How does a nanobody grip a surface that mixes oily and polar chemistry? On this DUF1905 domain-containing protein, aromatic rings and prolines lie among hydroxyl groups, exposed backbone and a lysine. A binder has to cover the nonpolar parts without burying polar groups that have no partner.

The target sequence is: MDLEFSGEIVWWRGPAPYHFVRVPDGESAQIEAVKHLVTYGWGVIPVTAVVGDTEFTTSLFPKDGAFLVPLKDGVRQAESLELGEVVSIRLILDV

The starting nanobody is: QVQLVESGGGLVQAGGSLRLSCAASGSISSDLLMGWYRQAPGKQRELVATILSEGLTLYADSVKGRFTISRDNAKNTVYLQMNSLKPEDTAVYYCRHLVLARGKYSDYWGQGTQVTVSS

Predicted structure:
């Protein structure tokens, strides 16, 4: 599954404070429909993500019926990303 | 080849504490997810806790507030601090790592360690 969307970089204290992009409702519904096949019992969904020229691995974190994409420090530094910016993300599930 | 080495299981009285450790060895490009599962006799294996490389955590409702998962990324090691243990926590505890090695994602399990909580 290959998804592409844009979203605002937000900060959330959550279980630990971190930077995220929320997966939009449409794409979250597509992920939710296959969640049982791609979570592999972890409770989170391992993915490959692409932002700009940077490819990285992370896991989608479930929140409020949607998913959050964590943005690692190295990715944010490499792409010069700031809190509140709108960024385009491509997600590749289990490939 | 990645191997998982678990330690810290044992016998403890209700209300007591144990700390489990599990280190991954071998040639690892990235250790993406670490977690703990448990299986009590006659039950299916269940997720206890998951921790992401970013430090984000997810807990089973039955252990939330009593158990704490943590990781040391430099050592590829996951820990489970178990406080306020109850007899129903008695199970074989398994560590699990999702690892990127040589461009490939691989899922590794430990052999399991027995935790027994006496009333």
């Amino acid at each position: 599954m290959d998804l592409e969307f844009s979203g605002e970089i937000v900060w959330w204290r959550g279980p630990a404070p971190y930077h995220f992009v929320r997966v939009p409702d449409g794409e979250s519904a597509q992920i939710e429909a296959v969640k049982h096949l791609v979570t592999y019992g972890w409770g989170v969904i391992p993915v490959t993500a692409v932002v700009g020229d940077t490819e990285f691995t992370t896991s989608l974190f479930p929140k409020d019926g949607a998913f959050l994409v964590p943005l690692k420090d190295g990715v944010r530094q490499a792409e010069s990303l700031e809190l509140g910016e709108v960024v385009s993300i491509r997600l590749i599930l289990d490939v | 080849q990645v191997q998982l080495v678990e330690s810290g299981g044992g016998l403890v009285q209700a209300g007591g504490s144990l700390r489990l450790s599990c280190a991954a060895s071998g040639s690892i490009s990235s250790d993406l997810l670490m977690g703990w599962y448990r299986q009590a006799p006659g039950k299916q294996r269940e997720l206890v806790a998951t921790i992401l490389s970013e430090g984000l955590t997810l807990y089973a409702d039955s252990v939330k507030g009593r158990f704490t998962i943590s990781r040391d990324n430099a050592k590829n090691t996951v820990y489970l601090q178990m406080n306020s243990l109850k007899p129903e926590d008695t199970a074989v505890y398994y560590c699990r790592h999702l690892v990127l090695a040589r461009g490939k994602y691989s899922d590794y399990w430990g052999q399991g360690t027995q935790v027994t909580v006496s009333s």

All structures and outcomes here are computed, and no experiment backs them. Residues are numbered sequentially along each chain, not by an antibody scheme. Every edit is in the binder, and each mutant is made from and compared with the running best, initially the starting design.

## Mutant 1: L33V

L33 in CDR1 packs against target W42 and V44. What does the shorter side chain of L33V do?

Result: The predicted effect is strongly negative, and no reliable pose emerges. Valine may lack the reach to fill this nonpolar space.

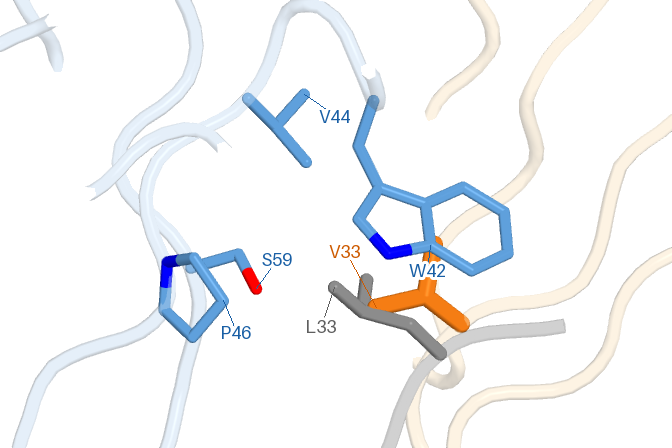
L33V is shown near target W42, V44, P46 and S59, with the old side chain gray, the new one orange and target residues blue. These views use one predicted model apiece and draw its polar contacts as dashes; the text follows the consensus of the predictions, so the two can differ.

## Mutant 2: R96F and L98W

In CDR3, R96 hydrogen-bonds to the backbone of target Y40 and touches W42, while L98 contacts target W42 and P46. How do the aromatic rings of R96F and L98W fare?

Result: The mutant ranks far worse, with no dependable placement. The lost hydrogen bond, the added bulk or both could be responsible.

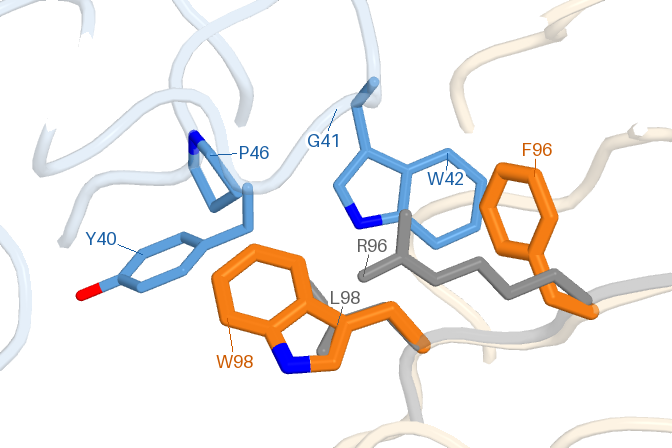
R96F and L98W are overlaid on the earlier pose, beside target Y40, G41, W42 and P46.

## Mutant 3: L56P

L56 in CDR2 rests on target A16, F20, F61 and P70. What follows from L56P?

Result: It is predicted to impair binding. Proline keeps target F20 and F61 and meets Y18, but loses A16 and P70. Its compact ring probably covers the patch less well and may constrain the loop.

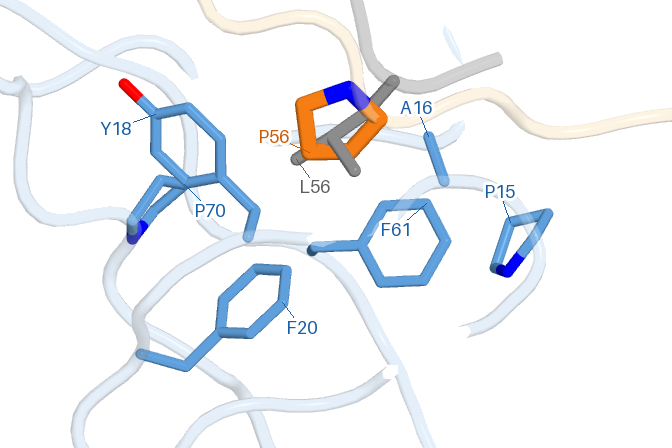
L56P is shown with target A16, Y18, F20, F61 and P70.

## Mutant 4: S30N and L33W

S30 in CDR1 has no lasting target contact, and L33 lies against target W42 and V44. What happens with S30N and L33W together?

Result: The pair is expected to hurt greatly, and the pose is unresolved. Crowding by tryptophan is plausible, though neither edit is tested alone.

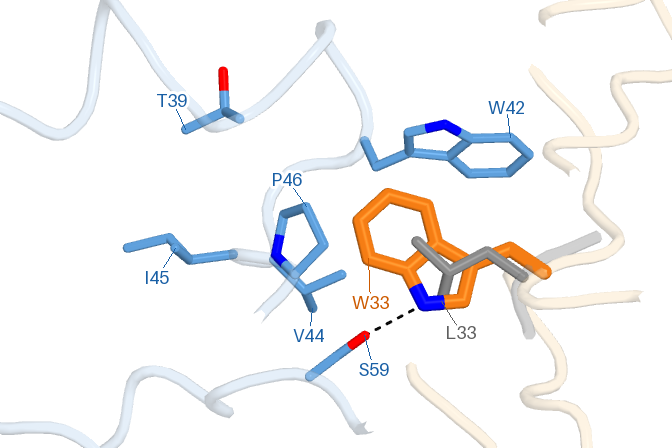
L33W is shown among target W42, V44, P46 and S59.

## Mutant 5: L32Y and G35A

In CDR1, L32 contacts target T57, and G35 grazes target W42. How does enlarging both, through L32Y and G35A, play out?

Result: This mutant ranks worse. With no trustworthy pose, the contacts cannot say why.

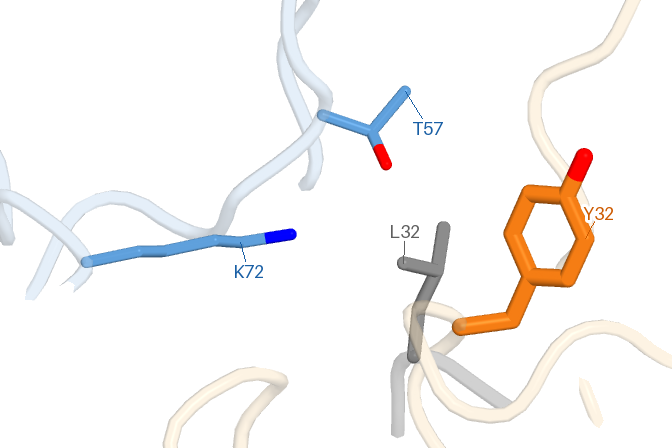
L32Y is shown near target T57 and K72.

## Mutant 6: E54Q

E54 in CDR2 hydrogen-bonds to target T58 and packs against Y18, P70 and K72. E54Q keeps the shape and removes the charge, so what should we expect?

Result: It is predicted to diminish binding sharply, leaving the placement uncertain. The negative charge probably matters, both near the lysine and as a strong hydrogen-bond acceptor.

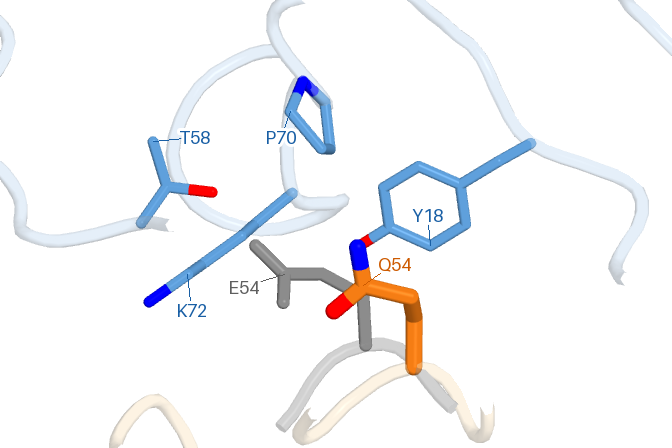
E54Q is shown with target Y18, T58, P70 and K72.

## Mutant 7: S53E

S53 in CDR2 only brushes target K72. What does the longer, acidic side chain of S53E do?

Result: The edit is predicted to boost binding, and it enters the running best. E53 forms a salt bridge with target K72, which likely outweighs L56 losing touch with target P70.

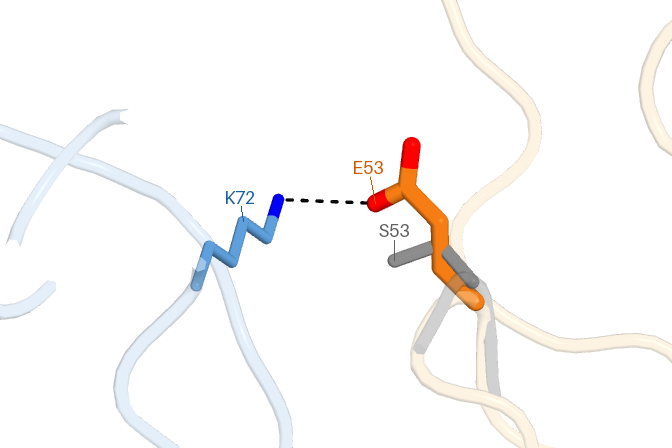
S53E is shown beside target K72.

## Mutant 8: L33F

L33 still meets target W42 and V44. How does the flat ring of L33F fare there?

Result: It ranks far worse, and no convincing pose is found. The space may be too tight for an aromatic ring.

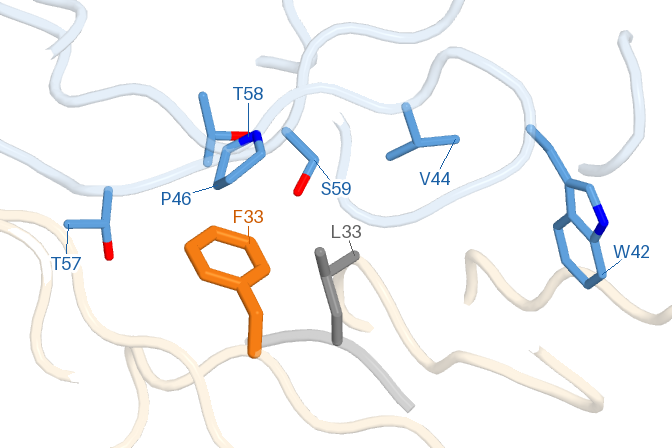
L33F is shown among target W42, V44, P46 and S59.

## Mutant 9: G35W

G35 has no side chain and makes only glancing contact with target W42. What comes of G35W?

Result: The predicted effect is heavily negative. W35 packs against target Y40 and hydrogen-bonds to its backbone, but the pose shifts. Binder L47 and L58 gain target W42, while L33 loses target W42 and V44. The large ring seems to win its contacts by displacing others.

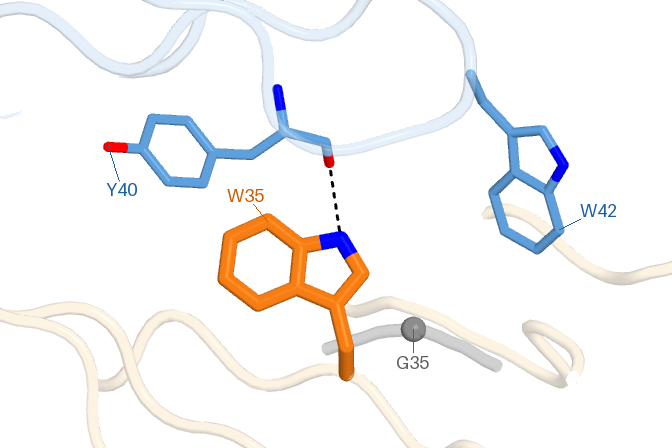
G35W is shown with target Y40 and W42.

## Mutant 10: L32Y

In the running best, L32 touches target P46 and T58. What does L32Y do on its own?

Result: It is expected to hurt. Y32 keeps those partners, adds target T57, and hydrogen-bonds to S59 and the backbone of T58 and S59. The contacts do not explain the decline, although new hydrogen bonds must repay the cost of displacing water.

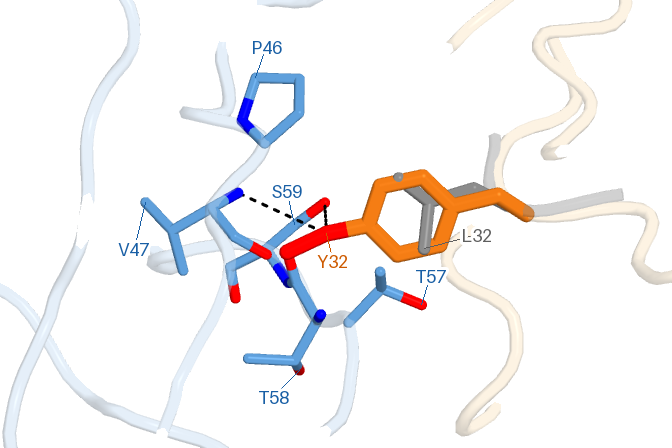
L32Y is shown with target P46, T57, T58 and S59.

## Mutant 11: L33V

L33 packs against target W42 and V44. How does L33V behave with E53 now present?

Result: The mutant ranks worse. V33 holds target W42 but loses V44, which suggests that valine is too short.

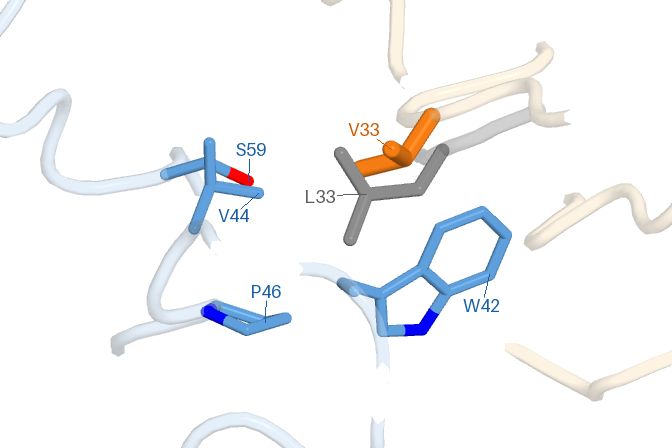
L33V is shown near target W42, V44, P46 and S59.

## Mutant 12: L98Q

L98 in CDR3 lies against target W42 and P46. What is the effect of the polar amide in L98Q?

Result: It is predicted to impair binding severely, with no reliable pose. These nonpolar rings probably offer an amide little in return for shedding its water.

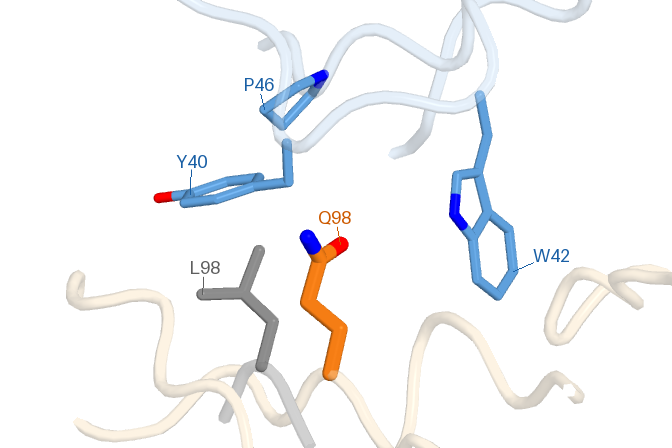
L98Q is shown with target Y40, W42 and P46.

## Mutant 13: T50I and Y105F

T50 in CDR2 packs against target W42 and hydrogen-bonds to its backbone, and Y105 in CDR3 touches target P46. T50I and Y105F each remove a hydroxyl, so what is the net effect?

Result: The predicted effect is strongly positive, and both edits join the running best. I50 contacts target Y40, G41, W42 and V44, while F105 keeps target P46 and adds T57. Binder L33 trades target W42 for Y40 and S59, and the backbone of G35 bonds to target Y40, while binder Y37 lets go of target G41. Broader nonpolar packing is a likely cause, but the credit cannot be divided between the edits.

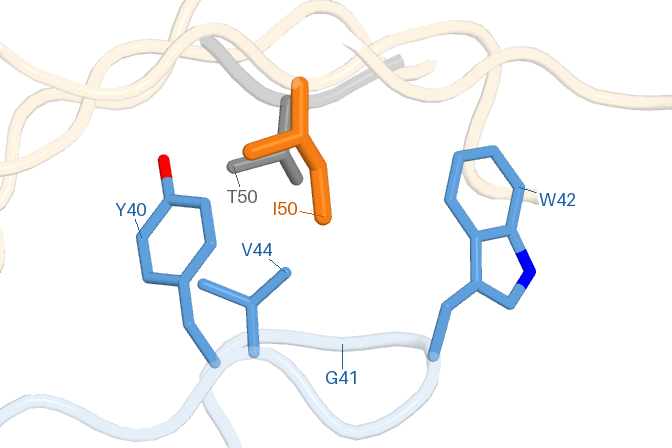
T50I is shown with target Y40, G41, W42 and V44.

## Mutant 14: L33I

L33 now sits among target Y40, V44, P46 and S59. What does moving its branch point, with L33I, change?

Result: The edit is predicted to improve binding and is carried forward. I33 has the same partners, while F105 gains target V47 and L32 loses target P46. Isoleucine may fit more snugly while keeping the size that valine lacks, though the contacts do not settle this.

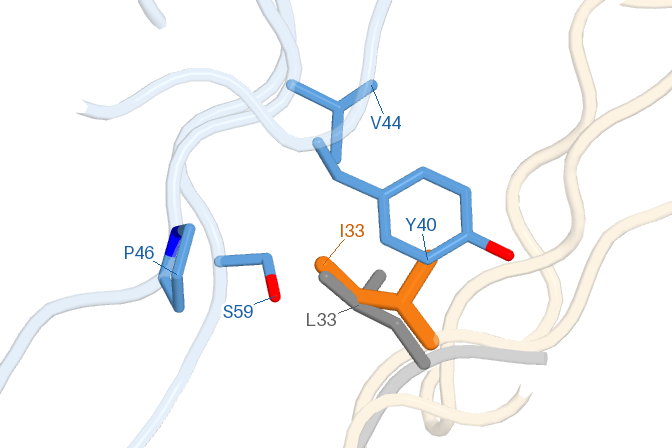
L33I is shown among target Y40, V44, P46 and S59.

## Mutant 15: L32R

L32 rests on target T57 and T58. How does the long, positive side chain of L32R fare?

Result: It ranks far worse. R32 finds no steady partner, and I33, L56 and F105 lose target V44, P15 and V47 respectively. Leucine's packing is gone, and nearby target K72 may repel the new charge.

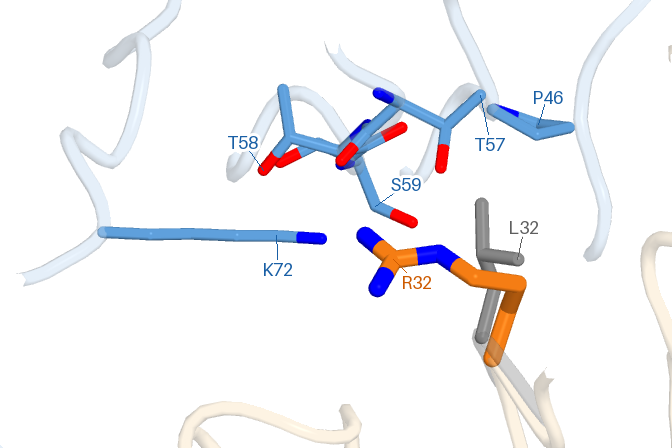
L32R is shown near target T57, T58 and K72.

## Mutant 16: S30D and I50L

S30 skims target T57, and I50 packs against target Y40, G41, W42 and V44. What do S30D and I50L do together?

Result: They are predicted to diminish binding, although D30 forms a salt bridge with target K72 and L50 keeps isoleucine's partners. The binder's hydrogen bonds to target Y40 rearrange, with the backbone bonds from G35 and R96 lost and others gained at R96 and L98. Leucine may seat this loop differently, but neither edit is isolated.

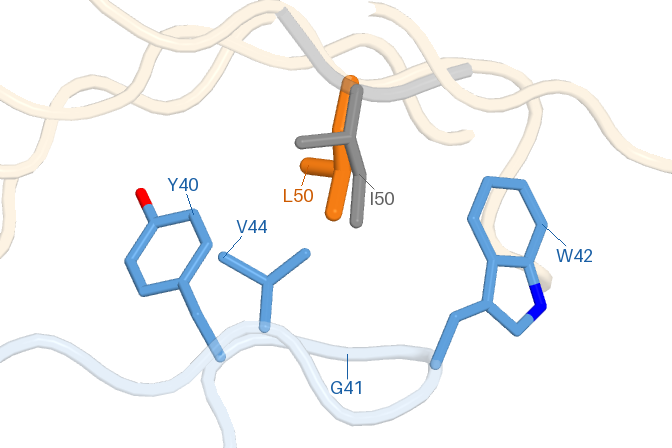
I50L is shown with target Y40, G41, W42 and V44.

## Mutant 17: L56Y and R96S

L56 contacts target P15, F20 and F61, while R96 packs against and hydrogen-bonds to target Y40. What follows from L56Y with R96S?

Result: The pair is expected to hurt badly, and the pose becomes uncertain. Tyrosine could crowd the aromatic patch, or serine could leave a gap beside target Y40.

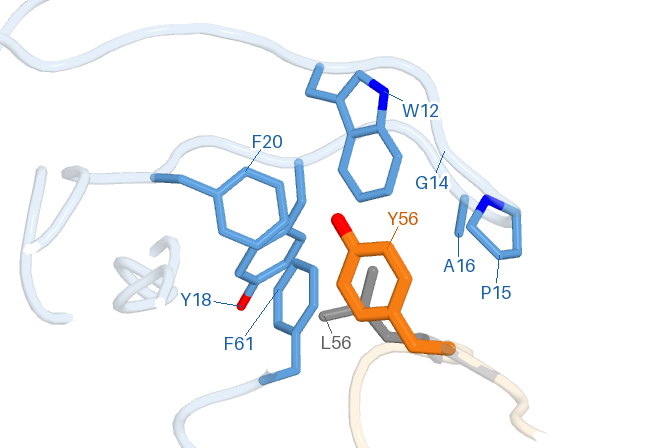
L56Y is shown near target P15, Y18, F20 and F61.

## Mutant 18: L100Y

L100 in CDR3 touches target T57. What does L100Y do here?

Result: The predicted effect is neutral, so leucine stays. Y100 also touches only target T57, suggesting that the extra bulk finds nothing new to engage.

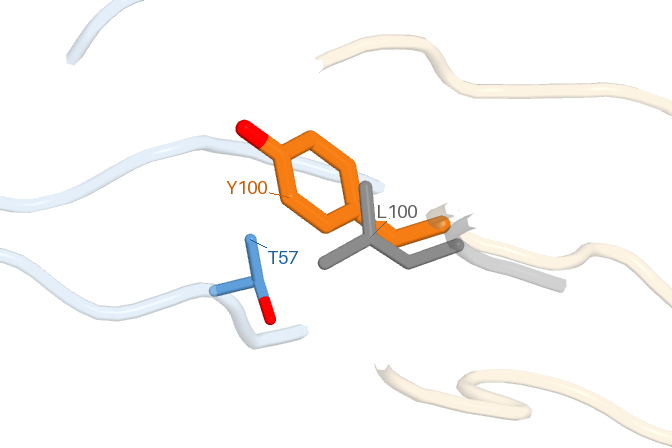
L100Y is shown beside target T57.

## Mutant 19: I50L and L52V

In CDR2, I50 contacts target Y40, G41, W42 and V44, and L52 contacts target V44, S59 and F61. How do I50L and L52V fare together?

Result: This mutant ranks far worse. L50 retains only target Y40 and V44, V52 only target F61, and I33 loses target V44 and S59. The central packing seems to loosen despite new contacts at binder L56 and L58, though either edit could be responsible.

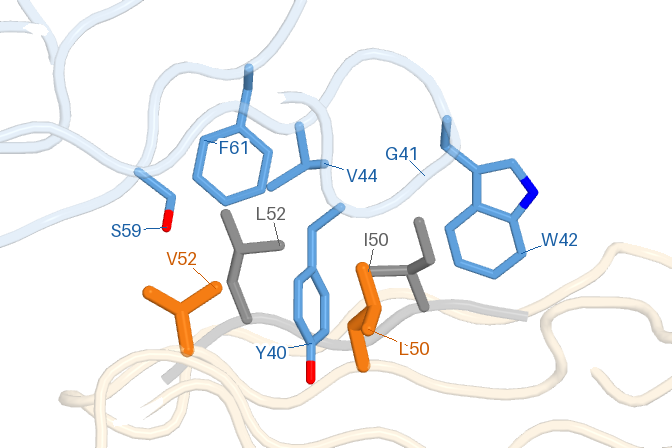
I50L and L52V are shown with target Y40, G41, W42, V44, S59 and F61.

## The design and its target

The overall best is mutant 14, carrying L33I, T50I, S53E and Y105F. It ranks far better than the start, and its interface is predicted with confidence.

Its sequence is: QVQLVESGGGLVQAGGSLRLSCAASGSISSDLIMGWYRQAPGKQRELVAIILEEGLTLYADSVKGRFTISRDNAKNTVYLQMNSLKPEDTAVYYCRHLVLARGKFSDYWGQGTQVTVSS

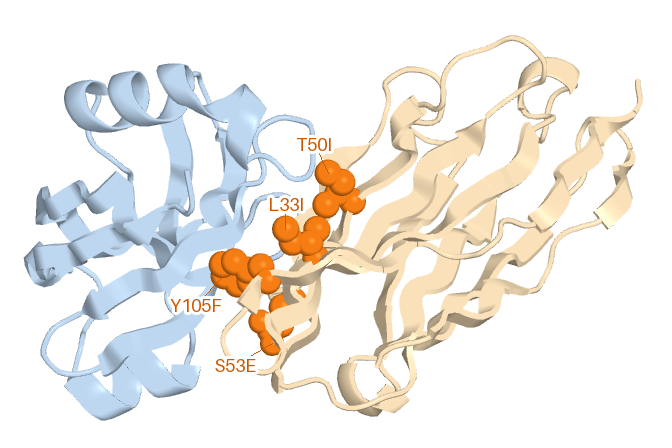
The final complex is shown with the target pale blue, the binder pale orange and the side chains that differ from the start as orange spheres.

What does this target want? The predictions favor medium-sized aliphatic side chains at the center, with I33, I50, L52 and L98 covering the target's Y40 to P46 stretch and S59. Binder L56 and L58 extend that packing to target F20, F61 and P62. L32 rests on target T57 and T58, and F105, introduced together with I50, on P46, V47 and T57.

They also favor acidic residues in CDR2, with E53 paired to target K72 and E54 bonded to target T58. Binder G35, Y37 and R96 hydrogen-bond to target Y40, although R96 is never edited alone and Y37 not at all. Position 100 accepts leucine or tyrosine.

The predictions argue against valine or aromatic rings at binder position 33, bulk at 35, tyrosine or arginine at 32, proline at 56, and glutamine at 54 or 98. Above all, they favor a close fit, since an added hydrogen bond or salt bridge does not always bring a better rank.